# Changing a minibinder against a DUF3168 protein

The target is a bacterial DUF3168 domain-containing protein.

Target sequence: MSWSADLVAVRGFVVDAIQVVWPGIVVAVDTPEGDFGVPFARVVTKDLEFEPDSVLVDRLKVSFEIMVRRSVASGVVSEALLADATALRSELLASGNPAGVAELPMVRRVWIEQGSAGDGEFDLKMEFLCELCAERGSRWRV

Starting binder: MTKEYVKGFIEALADFLKFMDELKEEFRQLLAKYRKKGDKKGVKEIKKSLREHNQDYSSNNRFFFKFRAELEEMEEEEEKEQ

Predicted complex (target, then binder):
Amino acid sequence: MSWSADLVAVRGFVVDAIQVVWPGIVVAVDTPEGDFGVPFARVVTKDLEFEPDSVLVDRLKVSFEIMVRRSVASGVVSEALLADATALRSELLASGNPAGVAELPMVRRVWIEQGSAGDGEFDLKMEFLCELCAERGSRWRV
Amino acid sequence: MTKEYVKGFIEALADFLKFMDELKEEFRQLLAKYRKKGDKKGVKEIKKSLREHNQDYSSNNRFFFKFRAELEEMEEEEEKEQ
Repeated sequence: MSWSADLVAVRGFVVDAIQVVWPGIVVAVDTPEGDFGVPFARVVTKDLEFEPDSVLVDRLKVSFEIMVRRSVASGVVSEALLADATALRSELLASGNPAGVAELPMVRRVWIEQGSAGDGEFDLKMEFLCELCAERGSRWRV
Repeated sequence: MTKEYVKGFIEALADFLKFMDELKEEFRQLLAKYRKKGDKKGVKEIKKSLREHNQDYSSNNRFFFKFRAELEEMEEEEEKEQ
């Protein structure tokens, strides 16, 4: 099955998009909750949904939850968060074919949460959705 | 939680709610596009995204008013200490 390689490639695309917006930021990938300091990002592979599409093609719908936590000083928070949200969404949607293997990219949710450490921290969150497909039969080789 | 943090968070939420309104309009435009093409799968997906978007907007709007109320309480306490 080649979906594991394609999933890894798309996840790499998501990490790369984060690194374009915040060069050098620590990105935790599919790891338990932890304190990585500020700033940091987290990418969690959330839903894997198998969709038969035709007798010849299957689709795997995958979503990623992205969190980016920053320490911001009062008076600059709103401009930084909006610019960050706009830039990250633009990078995620820059290709109609993320990593050359995914289709139908969409940023399904964008929202802000208060950071867990409290004072001066905000979490920008997004859900990124896309689909992987391959011809039926070719998915069973491992 | 400091007054400066609460002020910053209120400003961030106000601007982000405006951004979310712009994103909603993009979803509406995609919905119209998929309806014109007869793309039933696309229509279904965009309708789901609009529902989730409206829920997120409502949640962030409640945060906005919650923190405005907290700021007003902090300012009232400061006036009493004078």

Every structure and every effect on binding described here is a computed prediction, and none has been measured.

## The binder's N-terminus and the salt bridges

The first mutant, p.Met1Glu, changes the loop residue that opens the binder, where methionine has no lasting contact with the target. It is predicted to preserve affinity. Glutamate finds no partner either, probably because this end of the chain is exposed to solvent. The starting binder remains the working design.

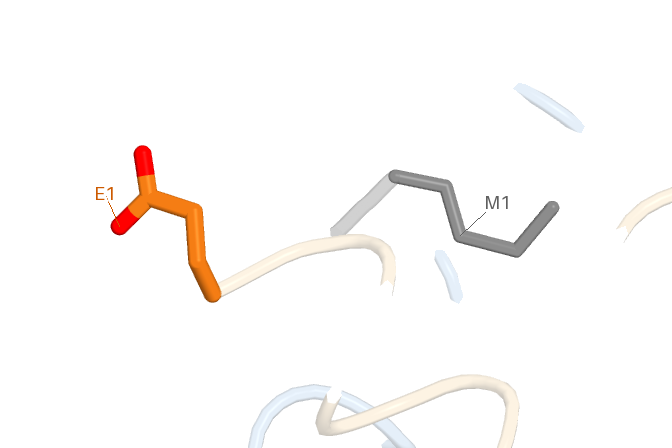
Close-up of p.Met1Glu, with the old side chain gray and the new one orange; target residues, blue in these views, are too distant to appear. The close-ups each come from a single predicted structure, whose polar contacts are dashed; a bond that most other predictions lack is treated as absent in the text.

In helix 1 of the binder, p.Tyr5Phe removes the hydroxyl from a tyrosine that hydrogen-bonds to target Gln114 and rests against Asp119 and Gly120. Predicted affinity stays about level with the working design. Phenylalanine lies against target Val72 and Gly120 without the hydrogen bond, which suggests that the bond is worth little or that the new packing offsets it. The change is not kept.

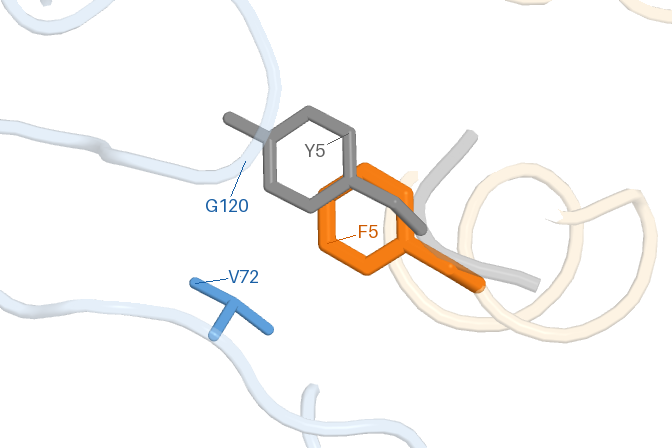
Overlay for p.Tyr5Phe, with target Val72 and Gly120.

In helix 2, p.Asp56Glu lengthens a binder side chain that forms a salt bridge with target Arg109. Compared with the working design, computed affinity is much lower. The mutant has no reliable bound arrangement to inspect. Since the charge is unchanged, the likely issue is fit: an extra methylene may carry the carboxylate past its best position. Asp56 stays.

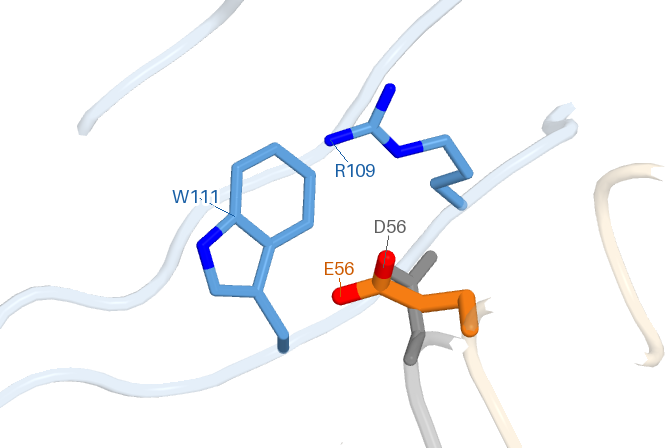
The p.Asp56Glu site, with target Arg109 and Trp111.

The change p.Met1Ala shortens the binder's unpartnered opening methionine. The prediction is that it leaves binding essentially unchanged. Alanine touches target Asp119 and makes a backbone hydrogen bond with it, but contacts at a flexible chain end probably add little. Met1 is retained.

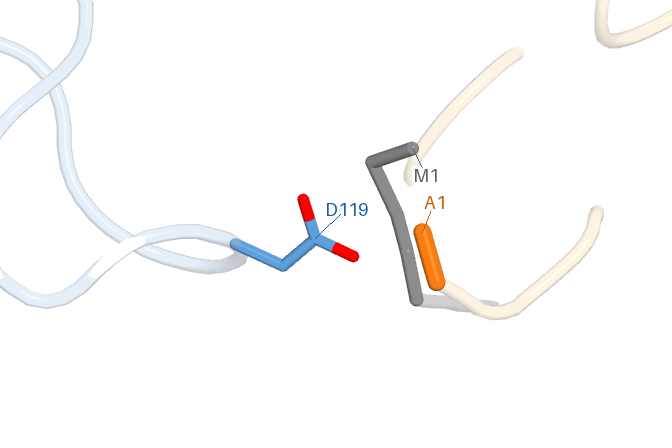
Overlay for p.Met1Ala, with target Asp119.

Back in helix 2, p.Glu52Pro replaces the binder's salt-bridge partner for target Arg108. This mutant is predicted to lower affinity sharply and is set aside. Its placement on the target is uncertain. Proline removes the charge and also lacks the amide hydrogen that a helix needs, so a lost ion pair, a distorted helix or both could be responsible.

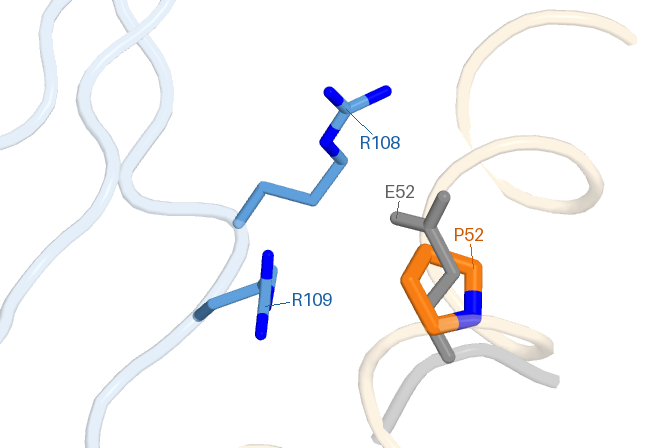
The p.Glu52Pro site, with target Arg108 and Arg109.

In helix 1, binder Glu26 pairs with target Arg89, and p.Glu26Leu substitutes a hydrocarbon side chain of similar size. Predicted affinity falls far below that of the working design. No convincing complex emerges. Leucine suits a helix well, so the loss more plausibly comes from leaving the arginine without its countercharge. Glu26 stays.

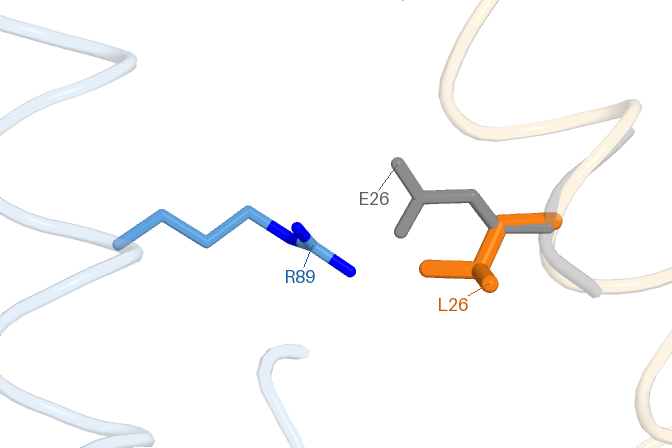
The p.Glu26Leu mutant laid onto the earlier pose, with target Arg89.

## Along binder helix 1

The change p.Phe16Leu shrinks a binder residue that sits between a target helix and the target's strands, touching Ala85, Val110, Trp111, Ile112 and Leu124. Against the working design, modelled affinity is far lower. The binder no longer docks in a trustworthy way. Leucine is still hydrophobic, but it probably cannot fill the space that a broad, flat ring occupies. The phenylalanine is retained.

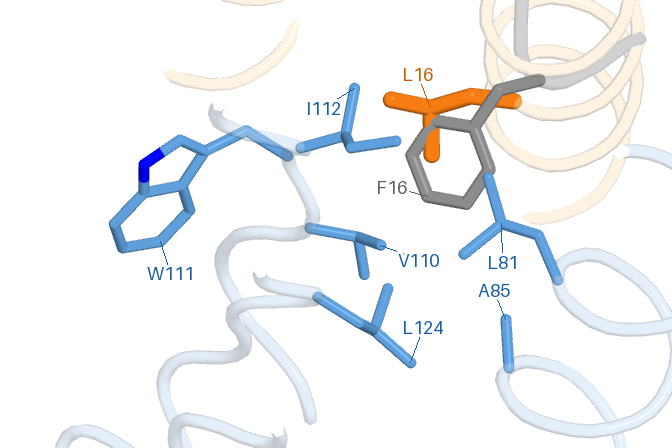
The p.Phe16Leu site, with target Leu81, Ala85, Val110, Trp111, Ile112 and Leu124.

At the far end of helix 1, p.Lys37Ser replaces a binder lysine with no consistent target contact. The expected effect on binding is negligible. Serine also stays clear of the target, so this position seems to lie outside the interface. The working design is unchanged.

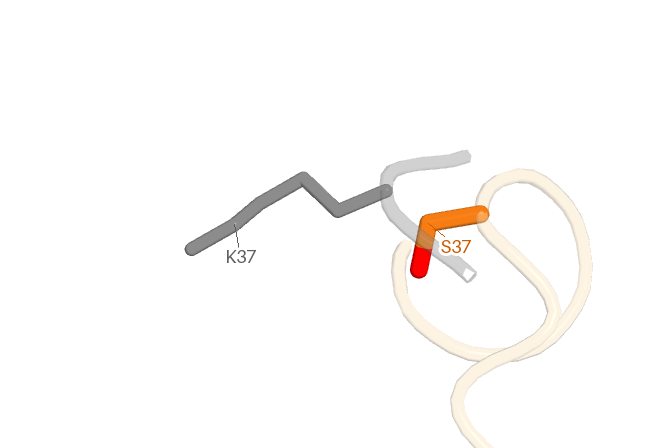
The p.Lys37Ser site, with no target residue near enough to draw.

Binder Phe19 lies against target Leu82, Ala85 and Val110, and p.Phe19Ile trades its ring for a branched aliphatic group. The mutant is predicted to be strongly affinity-lowering and is dropped. Its bound position cannot be established with confidence. Isoleucine is shorter and bulky near the backbone, so it may fail to reach across this patch. As at position 16, hydrophobicity alone appears insufficient.

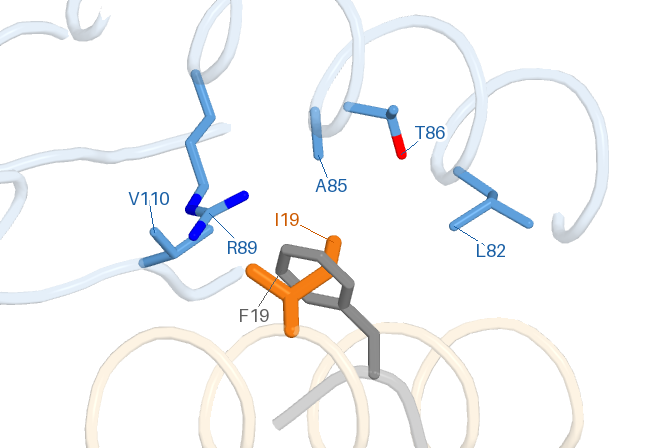
The p.Phe19Ile site, with target Leu82, Ala85, Thr86, Arg89 and Val110.

The change p.Tyr5Gln puts a slender polar side chain in place of the binder tyrosine that contacts target Gln114, Asp119 and Gly120. Predicted affinity improves greatly over the working design. Glutamine turns to target Ala73, touching it and hydrogen-bonding to its backbone. Binder Met1 and Phe9 now reach target Val72, and binder Phe63 reaches target Ile112. Exchanging the ring for an amide suited to exposed backbone may let the binder settle more closely against this loop. This mutant becomes the working design.

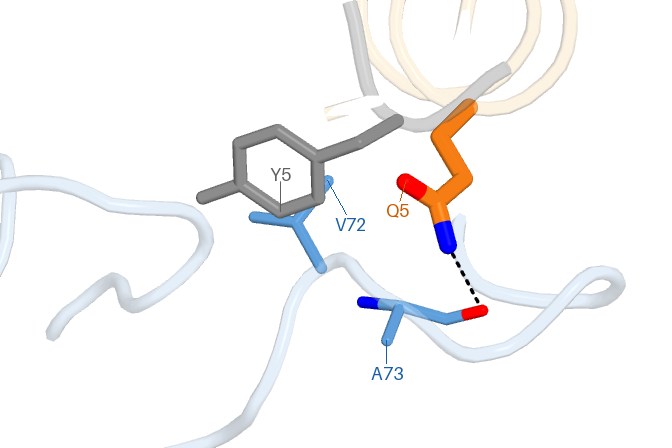
Overlay for p.Tyr5Gln, with target Val72 and Ala73.

## Both binder helices against the target's strands and helix

In helix 2, p.His53Asn changes a binder histidine that has no regular target partner. Relative to the working design, computed affinity is similar. Asparagine gains a hydrogen bond to the backbone of target Arg108, though that may merely replace a bond to water. The change is not adopted.

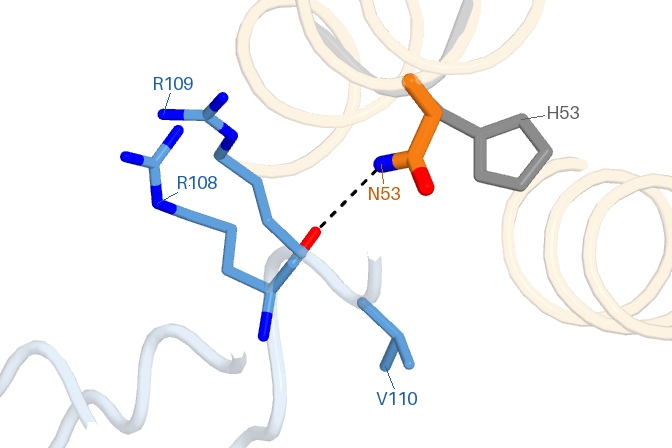
The p.His53Asn site, with target Arg108, Arg109 and Val110.

Binder Asp56 now touches target Trp111 as well as pairing with Arg109, and p.Asp56Phe places an aromatic ring there. The prediction is that binding weakens severely. No dependable pose is found. A ring could in principle stack with tryptophan or arginine, but taken together with the glutamate mutant, the result suggests that this site needs a short acid and has little room for more. Asp56 is kept.

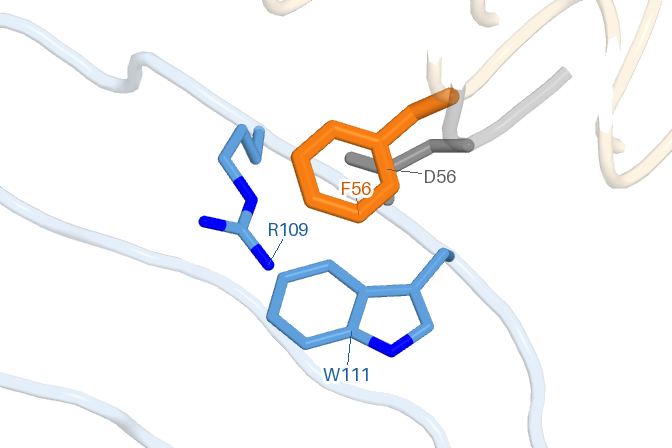
The p.Asp56Phe site, with target Arg109 and Trp111.

In helix 1, binder Gly8 only grazes target Ser78, and p.Gly8Asp gives it a short acidic side chain. This mutant is predicted to enhance affinity. Aspartate fits against target Val76 and Ser78 and hydrogen-bonds to the backbone of Val77 and Ser78, as well as to the serine side chain. Binder Glu11 also comes to touch Ser78. These bonds lie at the start of a target helix, where backbone NH groups lack partners, so the carboxylate probably acts as a helix cap. The working design now carries both Gln5 and Asp8.

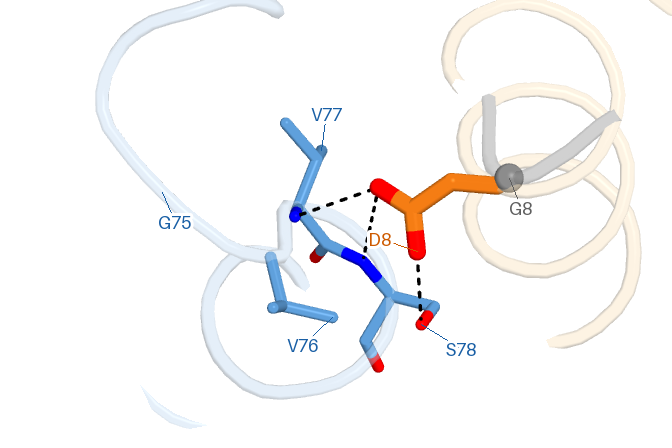
The p.Gly8Asp site, with target Gly75, Val76, Val77 and Ser78.

In helix 2, p.Asn60Ser shortens a binder residue that rests on target Ile112 and hydrogen-bonds to its backbone. Predicted affinity is greatly diminished from the working design. Serine keeps the hydrogen bond but loses the packing. Helix 1 shifts too: binder Asp8 loses its contact with target Val76 and its bond to Val77, and binder Gln5 moves from target Val72 to Ala73. New contacts from binder Phe16 to target Ala85 and binder Met20 to target Trp111 do not compensate. Asparagine's reach may set the spacing for the whole interface, and it stays.

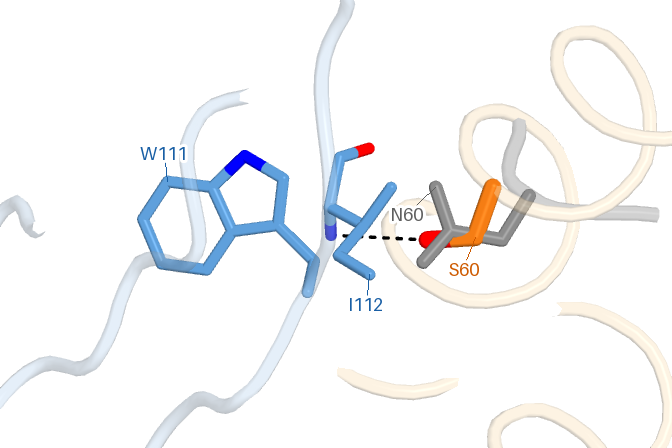
The p.Asn60Ser site, with target Trp111 and Ile112.

Farther along helix 2, p.Glu70Lys reverses the charge of a binder residue with no persistent target contact. Modelled affinity is about the same as for the working design. Lysine forms a salt bridge with target Asp119, but an exposed ion pair at the rim is likely to be screened by water. The change is not carried forward.

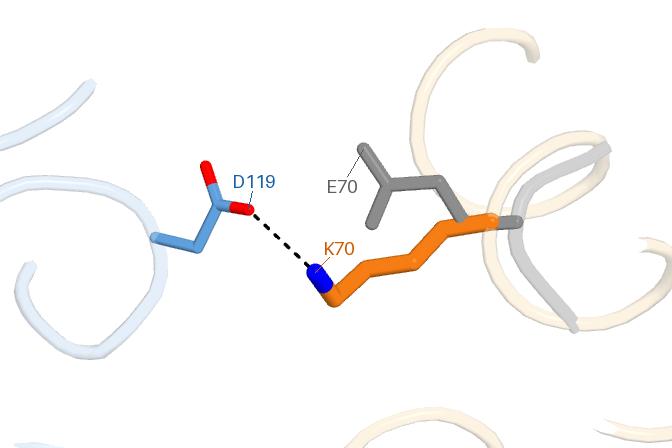
The p.Glu70Lys site, with target Asp119.

## Binder helix 1 opposite target Val72 to Leu81

Binder Ala12 nestles against target Val77, Ser78 and Leu81, and p.Ala12Val enlarges it by two methyl groups. The expected result is much weaker binding. Valine still touches Ser78 and Leu81 but loses Val77, while binder Asp8 loses its contact with target Val76 and its backbone bonds to Val77 and Ser78. Binder Phe19 gains target Val110, yet the added bulk seems to wedge the helices apart and undo the cap. Ala12 is retained.

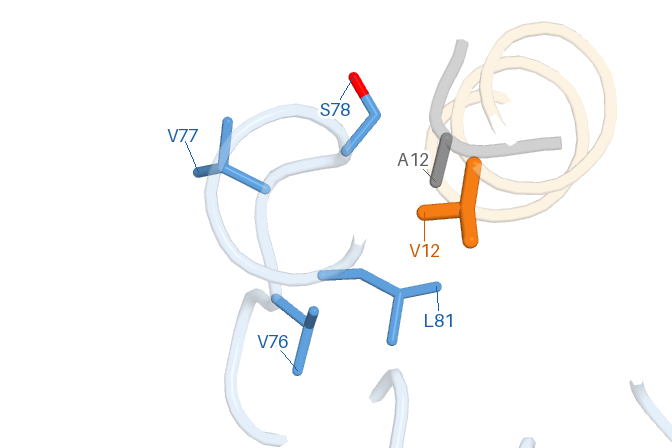
The p.Ala12Val site, with target Val76, Val77, Ser78 and Leu81.

In the working design, binder Gln5 rests against target Val72, and p.Gln5Leu makes it nonpolar. The mutant is predicted to lower affinity substantially. Leucine touches target Ala73 instead, and binder Lys66 gains a salt bridge with target Asp119, but binder Asp8 and Glu11 lose their packing on target Val76 and Ser78, respectively. Removing the ring is apparently not enough at position 5, and glutamine's unbranched shape or polar tip may matter. Its earlier bond to Ala73 is absent from the working design, so that bond does not explain the difference. Gln5 stays.

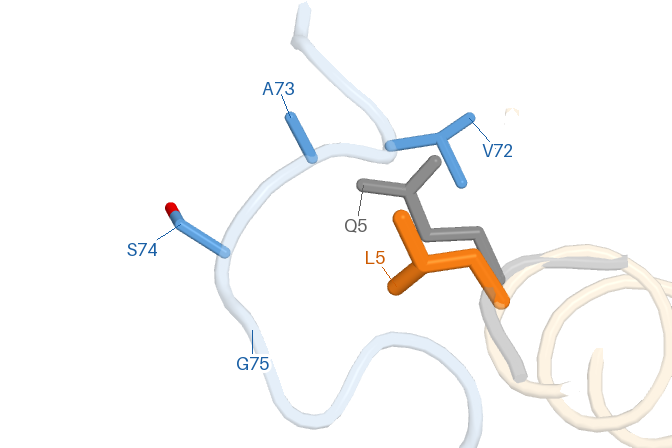
The p.Gln5Leu site, with target Val72, Ala73, Ser74 and Gly75.

The change p.Asp8Phe replaces the binder aspartate that touches target Val76 and hydrogen-bonds to Val77 and Ser78. Predicted affinity drops steeply from the working design. Phenylalanine makes no stable target contact. Binder Phe9 and Ala12 lose target Val77 and binder Glu11 loses target Ser78, although binder Phe19 gains target Val110. The ring cannot cap the helix and probably displaces its neighbors, so the change is rejected.

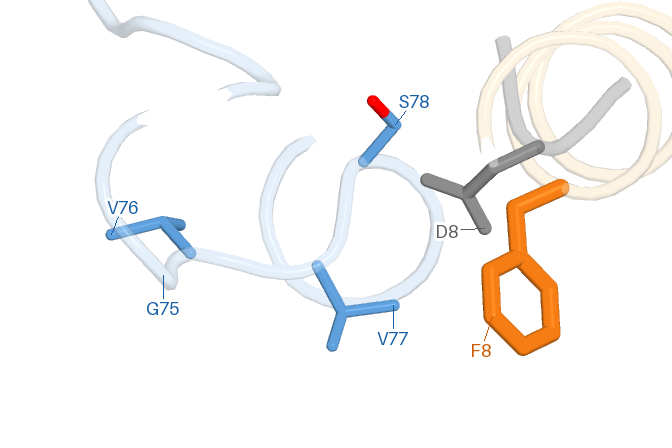
The p.Asp8Phe site, with target Gly75, Val76, Val77 and Ser78.

With p.Asp8Trp, a larger ring system replaces that same aspartate and its bonds to target Val77 and Ser78. Compared with the working design, computed affinity is much lower. Tryptophan spreads over target Val72, Ser74, Gly75, Val77, Ser78 and Phe122, and binder Asp15, Phe19 and Ile46 gain contacts elsewhere. However, the capping bonds vanish, and binder Phe9, Glu11 and Ala12 lose the same contacts as with phenylalanine. Broad packing seems a poor substitute for well-placed hydrogen bonds here. Asp8 stays.

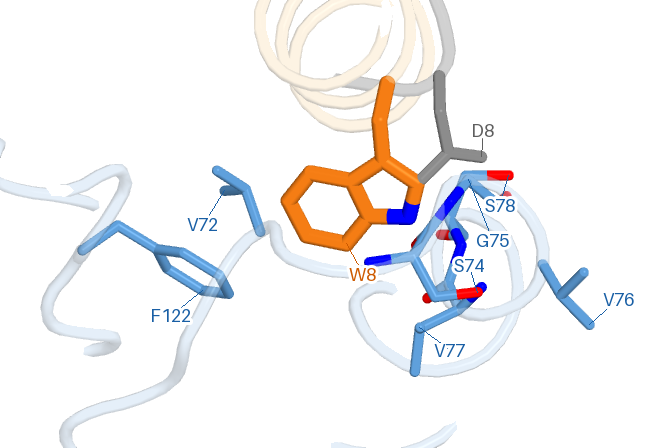
The p.Asp8Trp site, with target Val72, Ser74, Gly75, Val76, Val77, Ser78 and Phe122.

## What the target asks of a binder

The best design carries p.Tyr5Gln and p.Gly8Asp. Its interface is modelled with confidence, and it is predicted to bind far better than the starting binder.

Final binder: MTKEQVKDFIEALADFLKFMDELKEEFRQLLAKYRKKGDKKGVKEIKKSLREHNQDYSSNNRFFFKFRAELEEMEEEEEKEQ

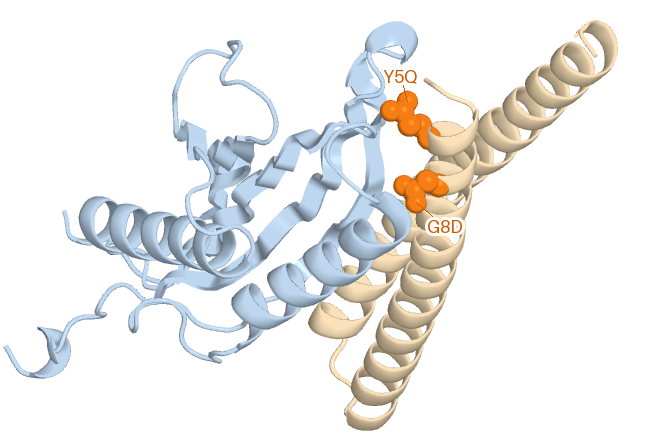
The final complex, with the target pale blue, the binder pale orange and the changed side chains as orange spheres.

Near the start of binder helix 1, the predictions favor glutamine at position 5 beside the target's Val72 loop, aspartate at 8 to cap the target helix at Val77 and Ser78, and a small alanine at 12. They favor phenylalanines at binder positions 16 and 19 to cover the hydrophobic surface formed by target Leu81, Leu82, Val110, Ile112 and Leu124. Around that core, they favor binder Glu26, Glu52 and Asp56 opposite target Arg89, Arg108 and Arg109, respectively, with binder Asn60 against the backbone of target Ile112.

Binder positions 1, 37, 53 and 70 tolerate the changes tried, with no predicted gain even where a new contact appears. The predictions argue against aromatic rings at binder position 8, added bulk at 12 or 56, smaller side chains at 16, 19 or 60, rings or leucine at 5, proline at 52, and removing the acids that face the target's arginines.